# Mutations in an antibody Fv modelled against Crammer

The target is Crammer, from Brachycera.

Target sequence: MSLVSDEEWVEYKSKFDKNYEAEEDLMRRRIYAESKARIEEHNRKFEKGEVTWKMGINHLADLTPEEFAQRCGKKVPPN

Starting Fv, numbered sequentially along each chain: VH: QVQLVQSGPEVKKPGTSMKISCKASGFTDSYYLVQWVRQARGQRLEWIGWIFFENGWTNYAQKFQERVTITRDMSTSTAYMELSSLRSEDTAVYYCAANPFGFLSFQYWGQGTLVTVSS VL: DIQMTQSPSSLSASVGDRVTITCRASQSTGNEVNWYQQKPGRAPKLLIYAELLEASGVPSRFSGSGSGTDFTLTISSLQPEDFATYYCQQFGSRTITFGQGTKLEIK

Folding the sequences together gives this model.
Amino acid sequence: MSLVSDEEWVEYKSKFDKNYEAEEDLMRRRIYAESKARIEEHNRKFEKGEVTWKMGINHLADLTPEEFAQRCGKKVPPN
Amino acid sequence: QVQLVQSGPEVKKPGTSMKISCKASGFTDSYYLVQWVRQARGQRLEWIGWIFFENGWTNYAQKFQERVTITRDMSTSTAYMELSSLRSEDTAVYYCAANPFGFLSFQYWGQGTLVTVSS
Amino acid sequence: DIQMTQSPSSLSASVGDRVTITCRASQSTGNEVNWYQQKPGRAPKLLIYAELLEASGVPSRFSGSGSGTDFTLTISSLQPEDFATYYCQQFGSRTITFGQGTKLEIK
């Protein structure tokens, strides 16, 4: 899996005040790259008129799905 | 495009439960949240919780945690919110809203469901 | 947990005016504030994402700014369709809360 450029990754971390030790930094960079790819795929659909809104990159883009789901309060098992 | 259609208004007695539905259409996958928010007359919006449609994971506001259950049915693309032990202060318009996974904004909104709790 | 206090609670203005609405968080939100517009009898509408204005169909006259605890929604030149109630919303690490609203009325 390709990582985003050093410049982009540094900019993202600076914008959202992120500071990671080396091992975590690599993991977070990979998660960020995956989120960006999903956002770009969605935005291609926007350009084709298939969806009516565009996605942007936010401070949650380097979270795993599990981390995002657990961010605010208790988790309840799936129905 | 994306539409959320909620079930109709309800009148309930204190101590009972209510369950409202929110049918989502127009999403191209299941990687989205359905969130529930309520608004009593003249009051601010109040977040209740969300469900991740892909796997059914939920997150509830602390205020409602003991009384709310949010579920979904993937075959009908419908989310449900049930609130138990109703009181008069639960009278409000209840909205569902939806957004892609990874965001906590409220991008698409249902039309609202008025729930009135009175004896 | 995090309380959001908007000011003013109501505001009268004319078409073409520049308007600012403020929202103060009881503790830092880390720039995680969204803005919504609501008209009577209607569901709210998302105007401003916290860090980015990526939503389609939001007029350029709407802008958001601020950080930490203080946030501002600015409408640079009011249009007739902008008279509504505006809410800020924080989505910090623990809870989602909304401000009490600012009603923008025609003068």

All structures and binding outcomes described here are computed predictions, not measurements.

## Heavy Trp57Tyr and light Glu32Gln

Heavy Trp57, in CDR-H2, rests against target Pro65, Glu66 and Ala69. Light Glu32, in CDR-L1, hydrogen-bonds to target His59 and forms a salt bridge with Arg71. The mutant comes out behind in the prediction, so the starting design remains the baseline. No reliable binding mode emerges. Losing the salt bridge may contribute, but the two mutations cannot be separated.

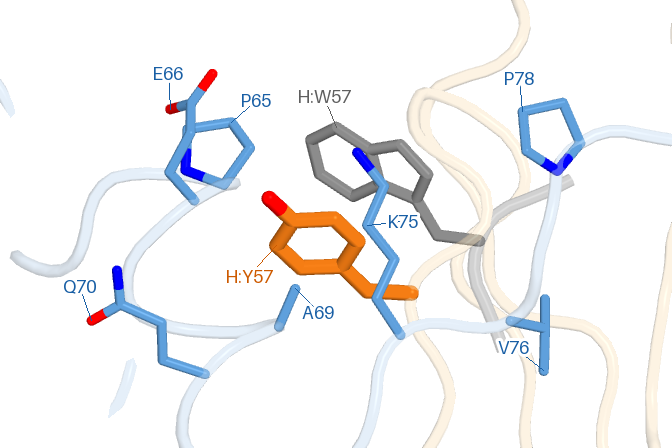
Heavy Trp57Tyr, with the old side chain gray, the new one orange and target residues, including Pro65, Glu66 and Ala69, blue. These views use one predicted model apiece and draw its polar contacts as dashes; the text goes by what most predictions agree on, which may be fewer bonds.

## Heavy Phe103Tyr

Heavy Phe103, in CDR-H3, lies against target Met55. Tyrosine is expected to enhance affinity and enters the baseline. It keeps that contact and adds a hydrogen bond to the backbone of target Gly56, suggesting that the added hydroxyl anchors an already useful ring.

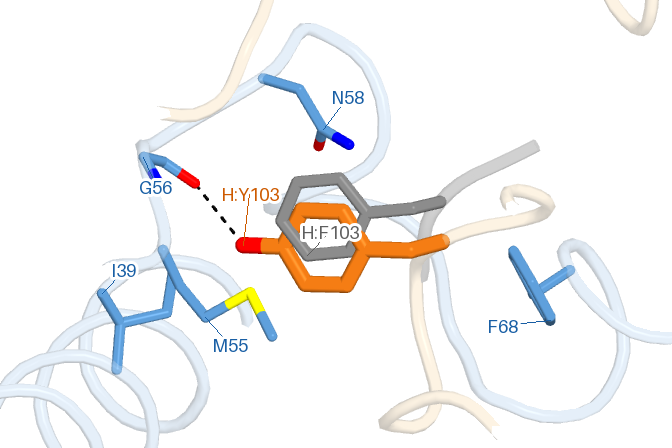
Heavy Phe103Tyr with target Met55, Gly56 and Asn58.

## Heavy Leu104Glu

Heavy Leu104, also in CDR-H3, contacts target Phe68 and Cys72. Glutamate is computed to be unfavorable and is dropped. The Fv shifts, and the new residue touches target Leu60 and pairs with Arg71. This salt bridge probably cannot repay the cost of placing a charge among nonpolar neighbors.

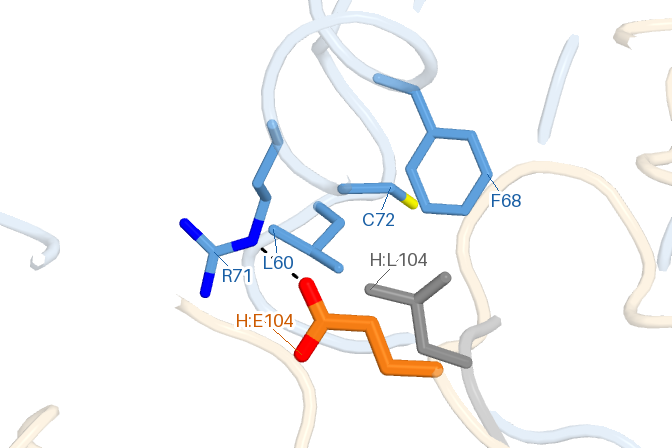
Heavy Leu104Glu with target Leu60, Phe68, Arg71 and Cys72.

## Heavy Tyr103Ala and Tyr108Phe

Heavy Tyr103 engages target Met55 and Gly56, while heavy Tyr108, at the end of CDR-H3, only grazes target Val51, Thr52 and Trp53. The mutant falls far behind the baseline in the prediction and cannot be placed with confidence. Removing the ring and hydrogen bond of heavy Tyr103 seems the likelier cause, though neither mutation is isolated.

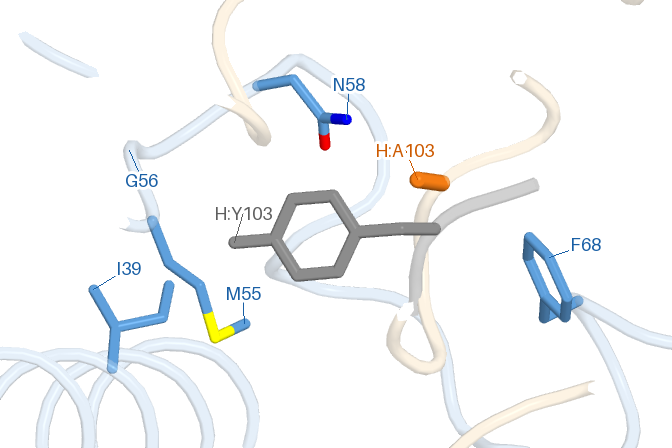
Heavy Tyr103Ala with target Ile39, Met55 and Gly56.

## Heavy Tyr103Asp

Here the tyrosine contacting target Met55 and Gly56 changes alone. Aspartate is expected to reduce affinity sharply and is rejected. No dependable complex results. A short, charged side chain presumably can neither cover the methionine nor reach the backbone as tyrosine does.

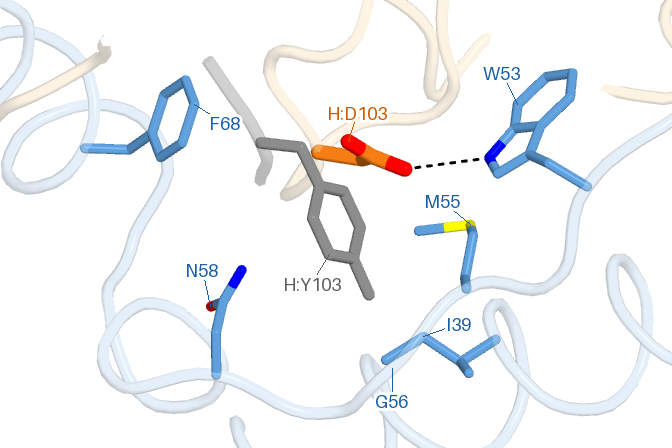
Heavy Tyr103Asp with target Trp53, Met55 and Gly56.

## Heavy Gly102Ala and light Glu51Asp

The backbone of heavy Gly102, in CDR-H3, hydrogen-bonds to target Asn58. Light Glu51, in CDR-L2, bonds to both target Asn58 and Gly56. The modelled interface deteriorates, and the baseline stands. Alanine keeps the backbone bond, but aspartate has no lasting target contact. The acid's shorter reach or the loss of glycine's flexibility could be responsible.

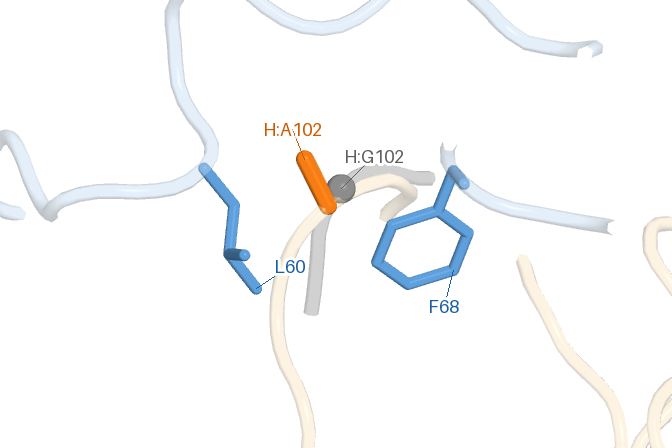
Heavy Gly102Ala with target Leu60 and Phe68.

## Heavy Gly26Phe and Pro100Tyr

Heavy Gly26, in CDR-H1, has no persistent target contact, whereas heavy Pro100, in CDR-H3, touches target Met55. The modelled interface improves greatly, and both mutations are carried forward.

Heavy Tyr100 contacts target Arg38 as well as Met55. The Fv also repositions: heavy Trp50 now hydrogen-bonds to the backbone of target Cys72 and leans on Lys74, which in turn bonds to the backbone of heavy Thr58. Since heavy Phe26 gains no steady contact, the broad tyrosine ring is the more plausible contributor, although an indirect effect of the phenylalanine remains possible.

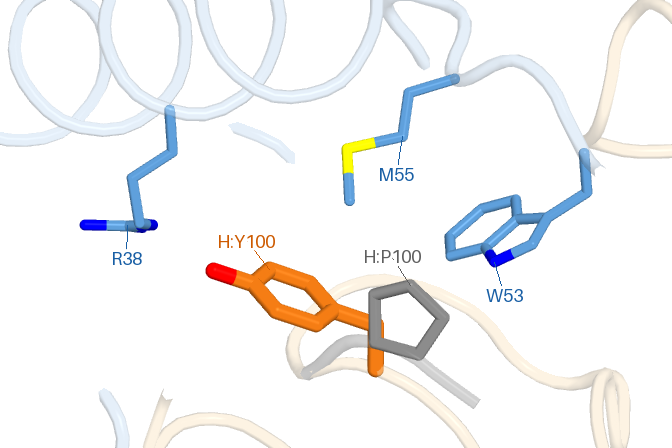
Heavy Pro100Tyr with target Arg38, Trp53 and Met55.

## Heavy Asn99Leu, Leu104Tyr and Tyr108Leu, with light Ser56Lys

In CDR-H3, heavy Asn99 brushes target Phe68, heavy Leu104 meets target Leu60, Phe68 and Arg71, and heavy Tyr108 contacts target Trp53. Light Ser56, in CDR-L2, shares a backbone hydrogen bond with target Thr52. The combination is computed to be strongly unfavorable and is discarded. Without a trustworthy arrangement to inspect, crowding by heavy Tyr104 is only one possible explanation.

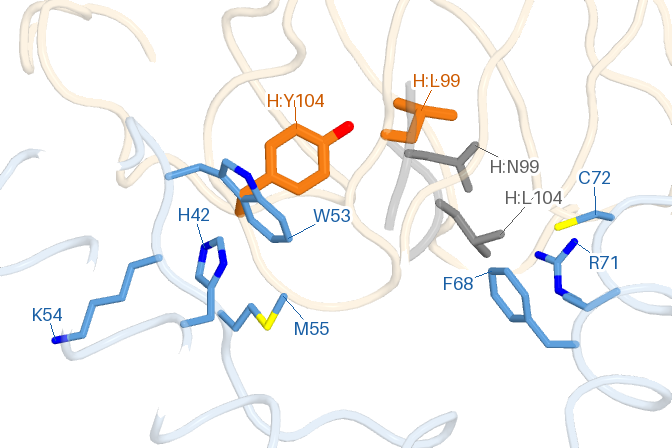
Heavy Leu104Tyr and Asn99Leu, laid onto the baseline pose, with target Met55, Phe68, Arg71 and Cys72.

## Heavy Leu104Phe

Phenylalanine replaces the leucine lying against target Leu60, Phe68 and Arg71. This is expected to reduce affinity greatly, so leucine stays. The ring contacts target Cys72 instead, and the hydrogen bonds from heavy Trp50 and Thr58 to target Cys72 and Lys74 disappear. Hydrophobicity alone appears insufficient, as the site seems to suit a smaller, branched shape.

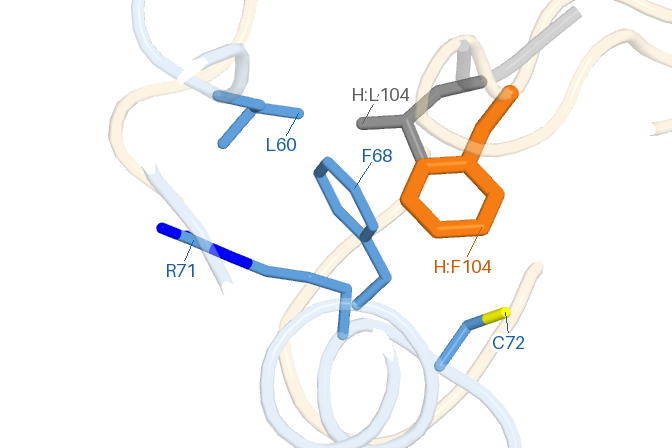
Heavy Leu104Phe with target Leu60, Phe68, Arg71 and Cys72.

## Heavy Leu33Phe, Trp57Asp, Phe101Tyr and Gln107His

Heavy Leu33, in CDR-H1, touches target Phe68, and heavy Trp57 spans target Pro65, Glu66, Ala69 and Lys74. In CDR-H3, heavy Phe101 meets target Pro65 and Phe68, and heavy Gln107 meets target Trp53. The mutant comes out ahead in the prediction and becomes the baseline.

Heavy Phe33 extends to target Ala69, heavy Asp57 trades broad packing for a salt bridge with target Lys74, and heavy His107 stays against target Trp53. Heavy Tyr101 keeps the old ring's partners, adds target Arg38 and Thr64, and hydrogen-bonds to the backbone of Leu63. Together these gains seem to outweigh the losses, which include a bond from heavy Asn59 to target Cys72, but no single mutation can take the credit.

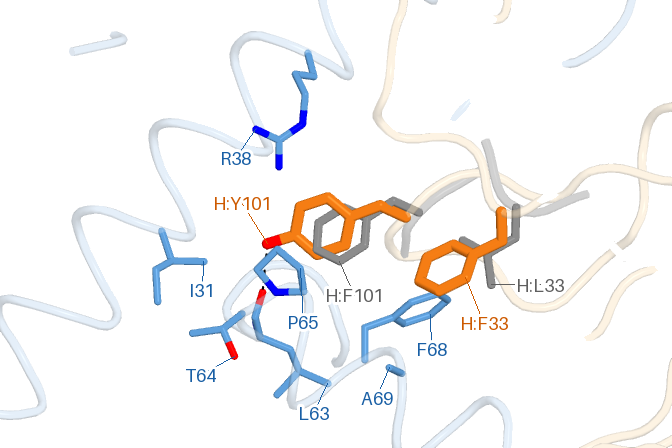
Heavy Phe101Tyr and Leu33Phe with target Arg38, Leu63, Pro65, Phe68 and Ala69.

## Heavy Gly102Asp

Heavy Gly102 bonds to target Asn58 through its backbone. With aspartate, the modelled interface deteriorates severely, and glycine is retained. The bond survives and the side chain reaches target Leu60, but the Fv moves and heavy Trp50 loses interactions with target Ala69, Cys72 and Lys74. Added bulk and charge beside a leucine probably force the displacement.

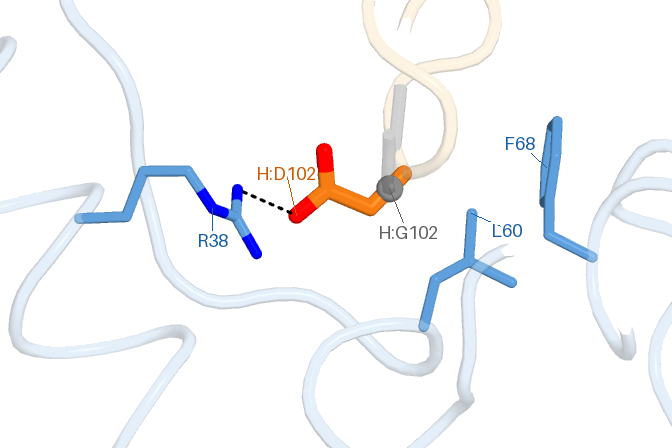
Heavy Gly102Asp with target Arg38, Leu60 and Phe68.

## Heavy Asn99Arg, Tyr100Arg and Tyr108Trp, with light Phe91Asp

Heavy Asn99 skims target Phe68 and Cys72, heavy Tyr100 covers target Trp53 and Met55, and heavy Tyr108 hydrogen-bonds to that tryptophan. Light Phe91, in CDR-L3, contacts target Arg71 and Cys72. The prediction puts this mutant far behind the baseline, with no convincing binding mode. Introducing three charges against largely nonpolar surfaces is a plausible cause.

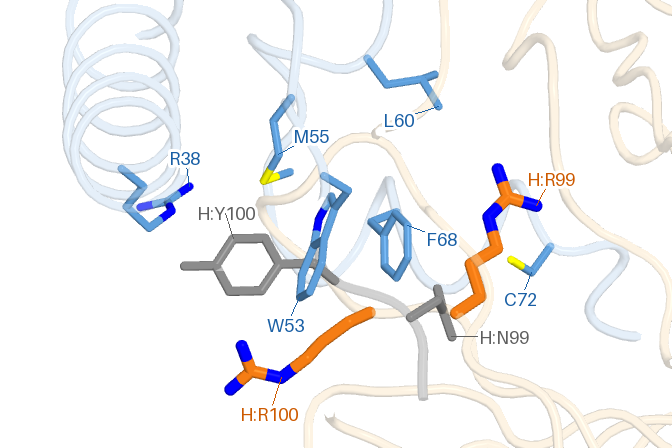
Heavy Tyr100Arg and Asn99Arg with target Arg38, Trp53, Met55 and Phe68.

## Light Leu53Tyr

Light Leu53, in CDR-L2, sits against target Trp53 and Gly56. Predicted affinity is essentially unchanged, and the baseline is kept. Tyrosine finds no stable partner and light Glu54 leaves target Lys54, while heavy Tyr108 gains packing against target Trp53. These changes may roughly cancel.

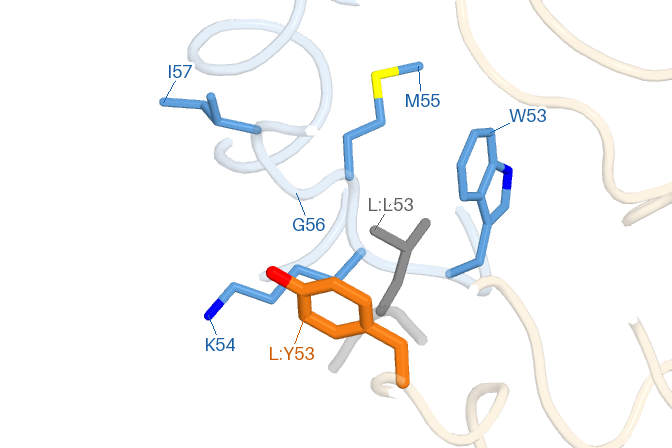
Light Leu53Tyr with target Trp53, Lys54 and Gly56.

## Heavy Tyr101Thr

Heavy Tyr101 contacts target Arg38, Thr64, Pro65 and Phe68 and bonds to the backbone of Leu63. Threonine is computed to be highly unfavorable and is not adopted. The Fv shifts, and the new residue touches only target Pro65 and Phe68. A hydroxyl apparently achieves little here without the ring's reach and surface.

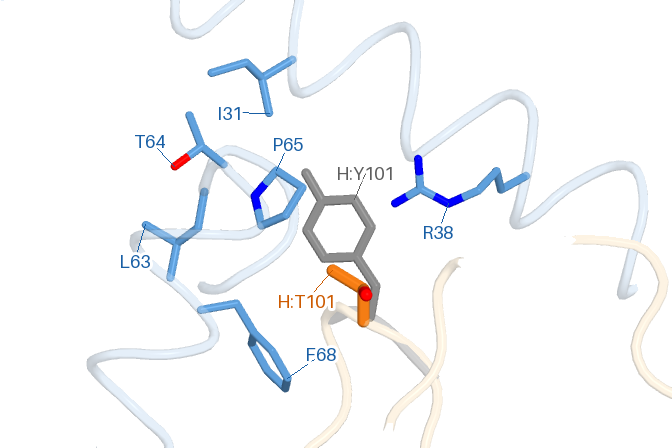
Heavy Tyr101Thr with target Arg38, Leu63, Pro65 and Phe68.

## Heavy Phe33Leu, Gly102Phe and Tyr103Ile, with light Thr95Leu

Heavy Phe33 contacts target Phe68 and Ala69, heavy Gly102 bonds to target Asn58, and heavy Tyr103 engages target Trp53, Met55 and Gly56. Light Thr95, in CDR-L3, grazes target Gly73. Together the mutations are expected to reduce affinity, and none is kept.

In a shifted complex, heavy Phe102 gains target Ser35, Ile39, Leu60 and Ala61. However, heavy Leu33 loses target Ala69, heavy Ile103 lacks the bond to target Gly56, and light Leu95 has no steady partner. Heavy Trp50 also loses interactions with target Cys72 and Lys74. The new packing seemingly fails to offset these losses.

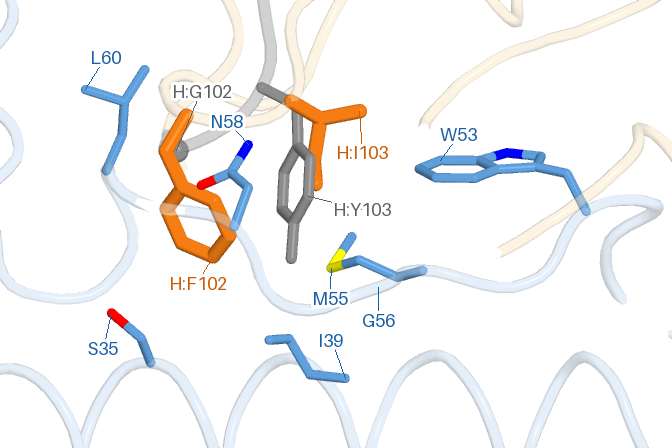
Heavy Gly102Phe and Tyr103Ile with target Ser35, Ile39, Met55, Gly56 and Leu60.

## Heavy Tyr100Pro, with light Glu51Ala, Phe91Met and Arg94Ser

Heavy Tyr100 covers target Trp53 and Met55, while light Glu51 no longer holds a steady contact. In CDR-L3, light Phe91 meets target Arg71 and Cys72, and light Arg94 meets target Lys75. The mutant comes out behind in the prediction and is set aside. Proline keeps both partners and alanine has none, but light Met91 makes only glancing contact and light Ser94 merely brushes target Gly73. Looser CDR-L3 packing may therefore contribute, alongside removal of the tyrosine.

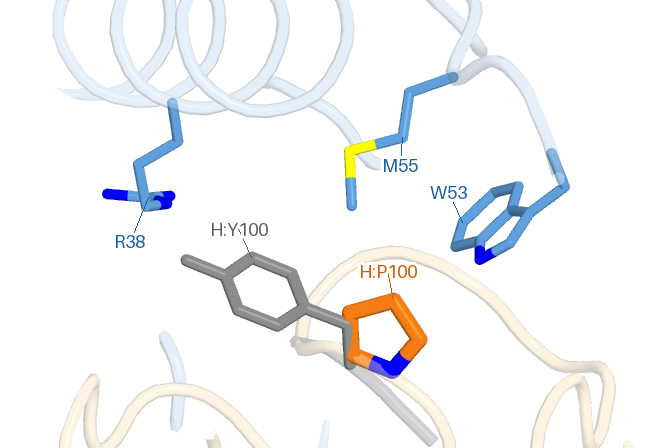
Heavy Tyr100Pro with target Arg38, Trp53 and Met55.

## The resulting design and what Crammer asks of a binder

The best design carries heavy Gly26Phe, Leu33Phe, Trp57Asp, Pro100Tyr, Phe101Tyr, Phe103Tyr and Gln107His, with the light chain unchanged. It comes out far ahead of the start in the prediction, and its interface is modelled with confidence.

Final sequence: VH: QVQLVQSGPEVKKPGTSMKISCKASFFTDSYYFVQWVRQARGQRLEWIGWIFFENGDTNYAQKFQERVTITRDMSTSTAYMELSSLRSEDTAVYYCAANYYGYLSFHYWGQGTLVTVSS VL: DIQMTQSPSSLSASVGDRVTITCRASQSTGNEVNWYQQKPGRAPKLLIYAELLEASGVPSRFSGSGSGTDFTLTISSLQPEDFATYYCQQFGSRTITFGQGTKLEIK

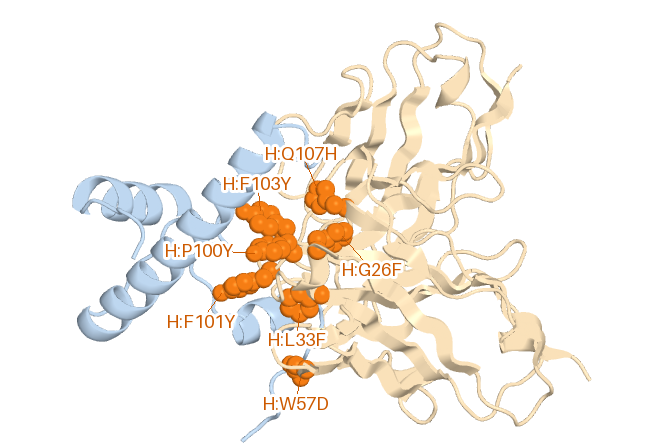
The whole final complex, with the target pale blue, the binder pale orange and side chains that differ from the start as orange spheres.

The predictions favor an interface carried by CDR-H3. Heavy positions 101 and 103 call for tyrosines, whose rings cover target Pro65 and Phe68, and Trp53 and Met55, respectively, while their hydroxyls reach the target backbone. Between and beside them, glycine is preferred at heavy 102 and leucine at heavy 104.

Support for heavy Tyr100, Phe33 and Asp57, the last facing target Lys74, comes only from combined mutations. The predictions also favor preserving the contacts of heavy Trp50, heavy Thr58 and light Phe91 along target Arg71 to Lys74.

They argue against short side chains at heavy 101 and 103, and against bulk or negative charge at heavy 102 and 104. At those two positions, a new local contact repeatedly comes at the expense of established ones elsewhere.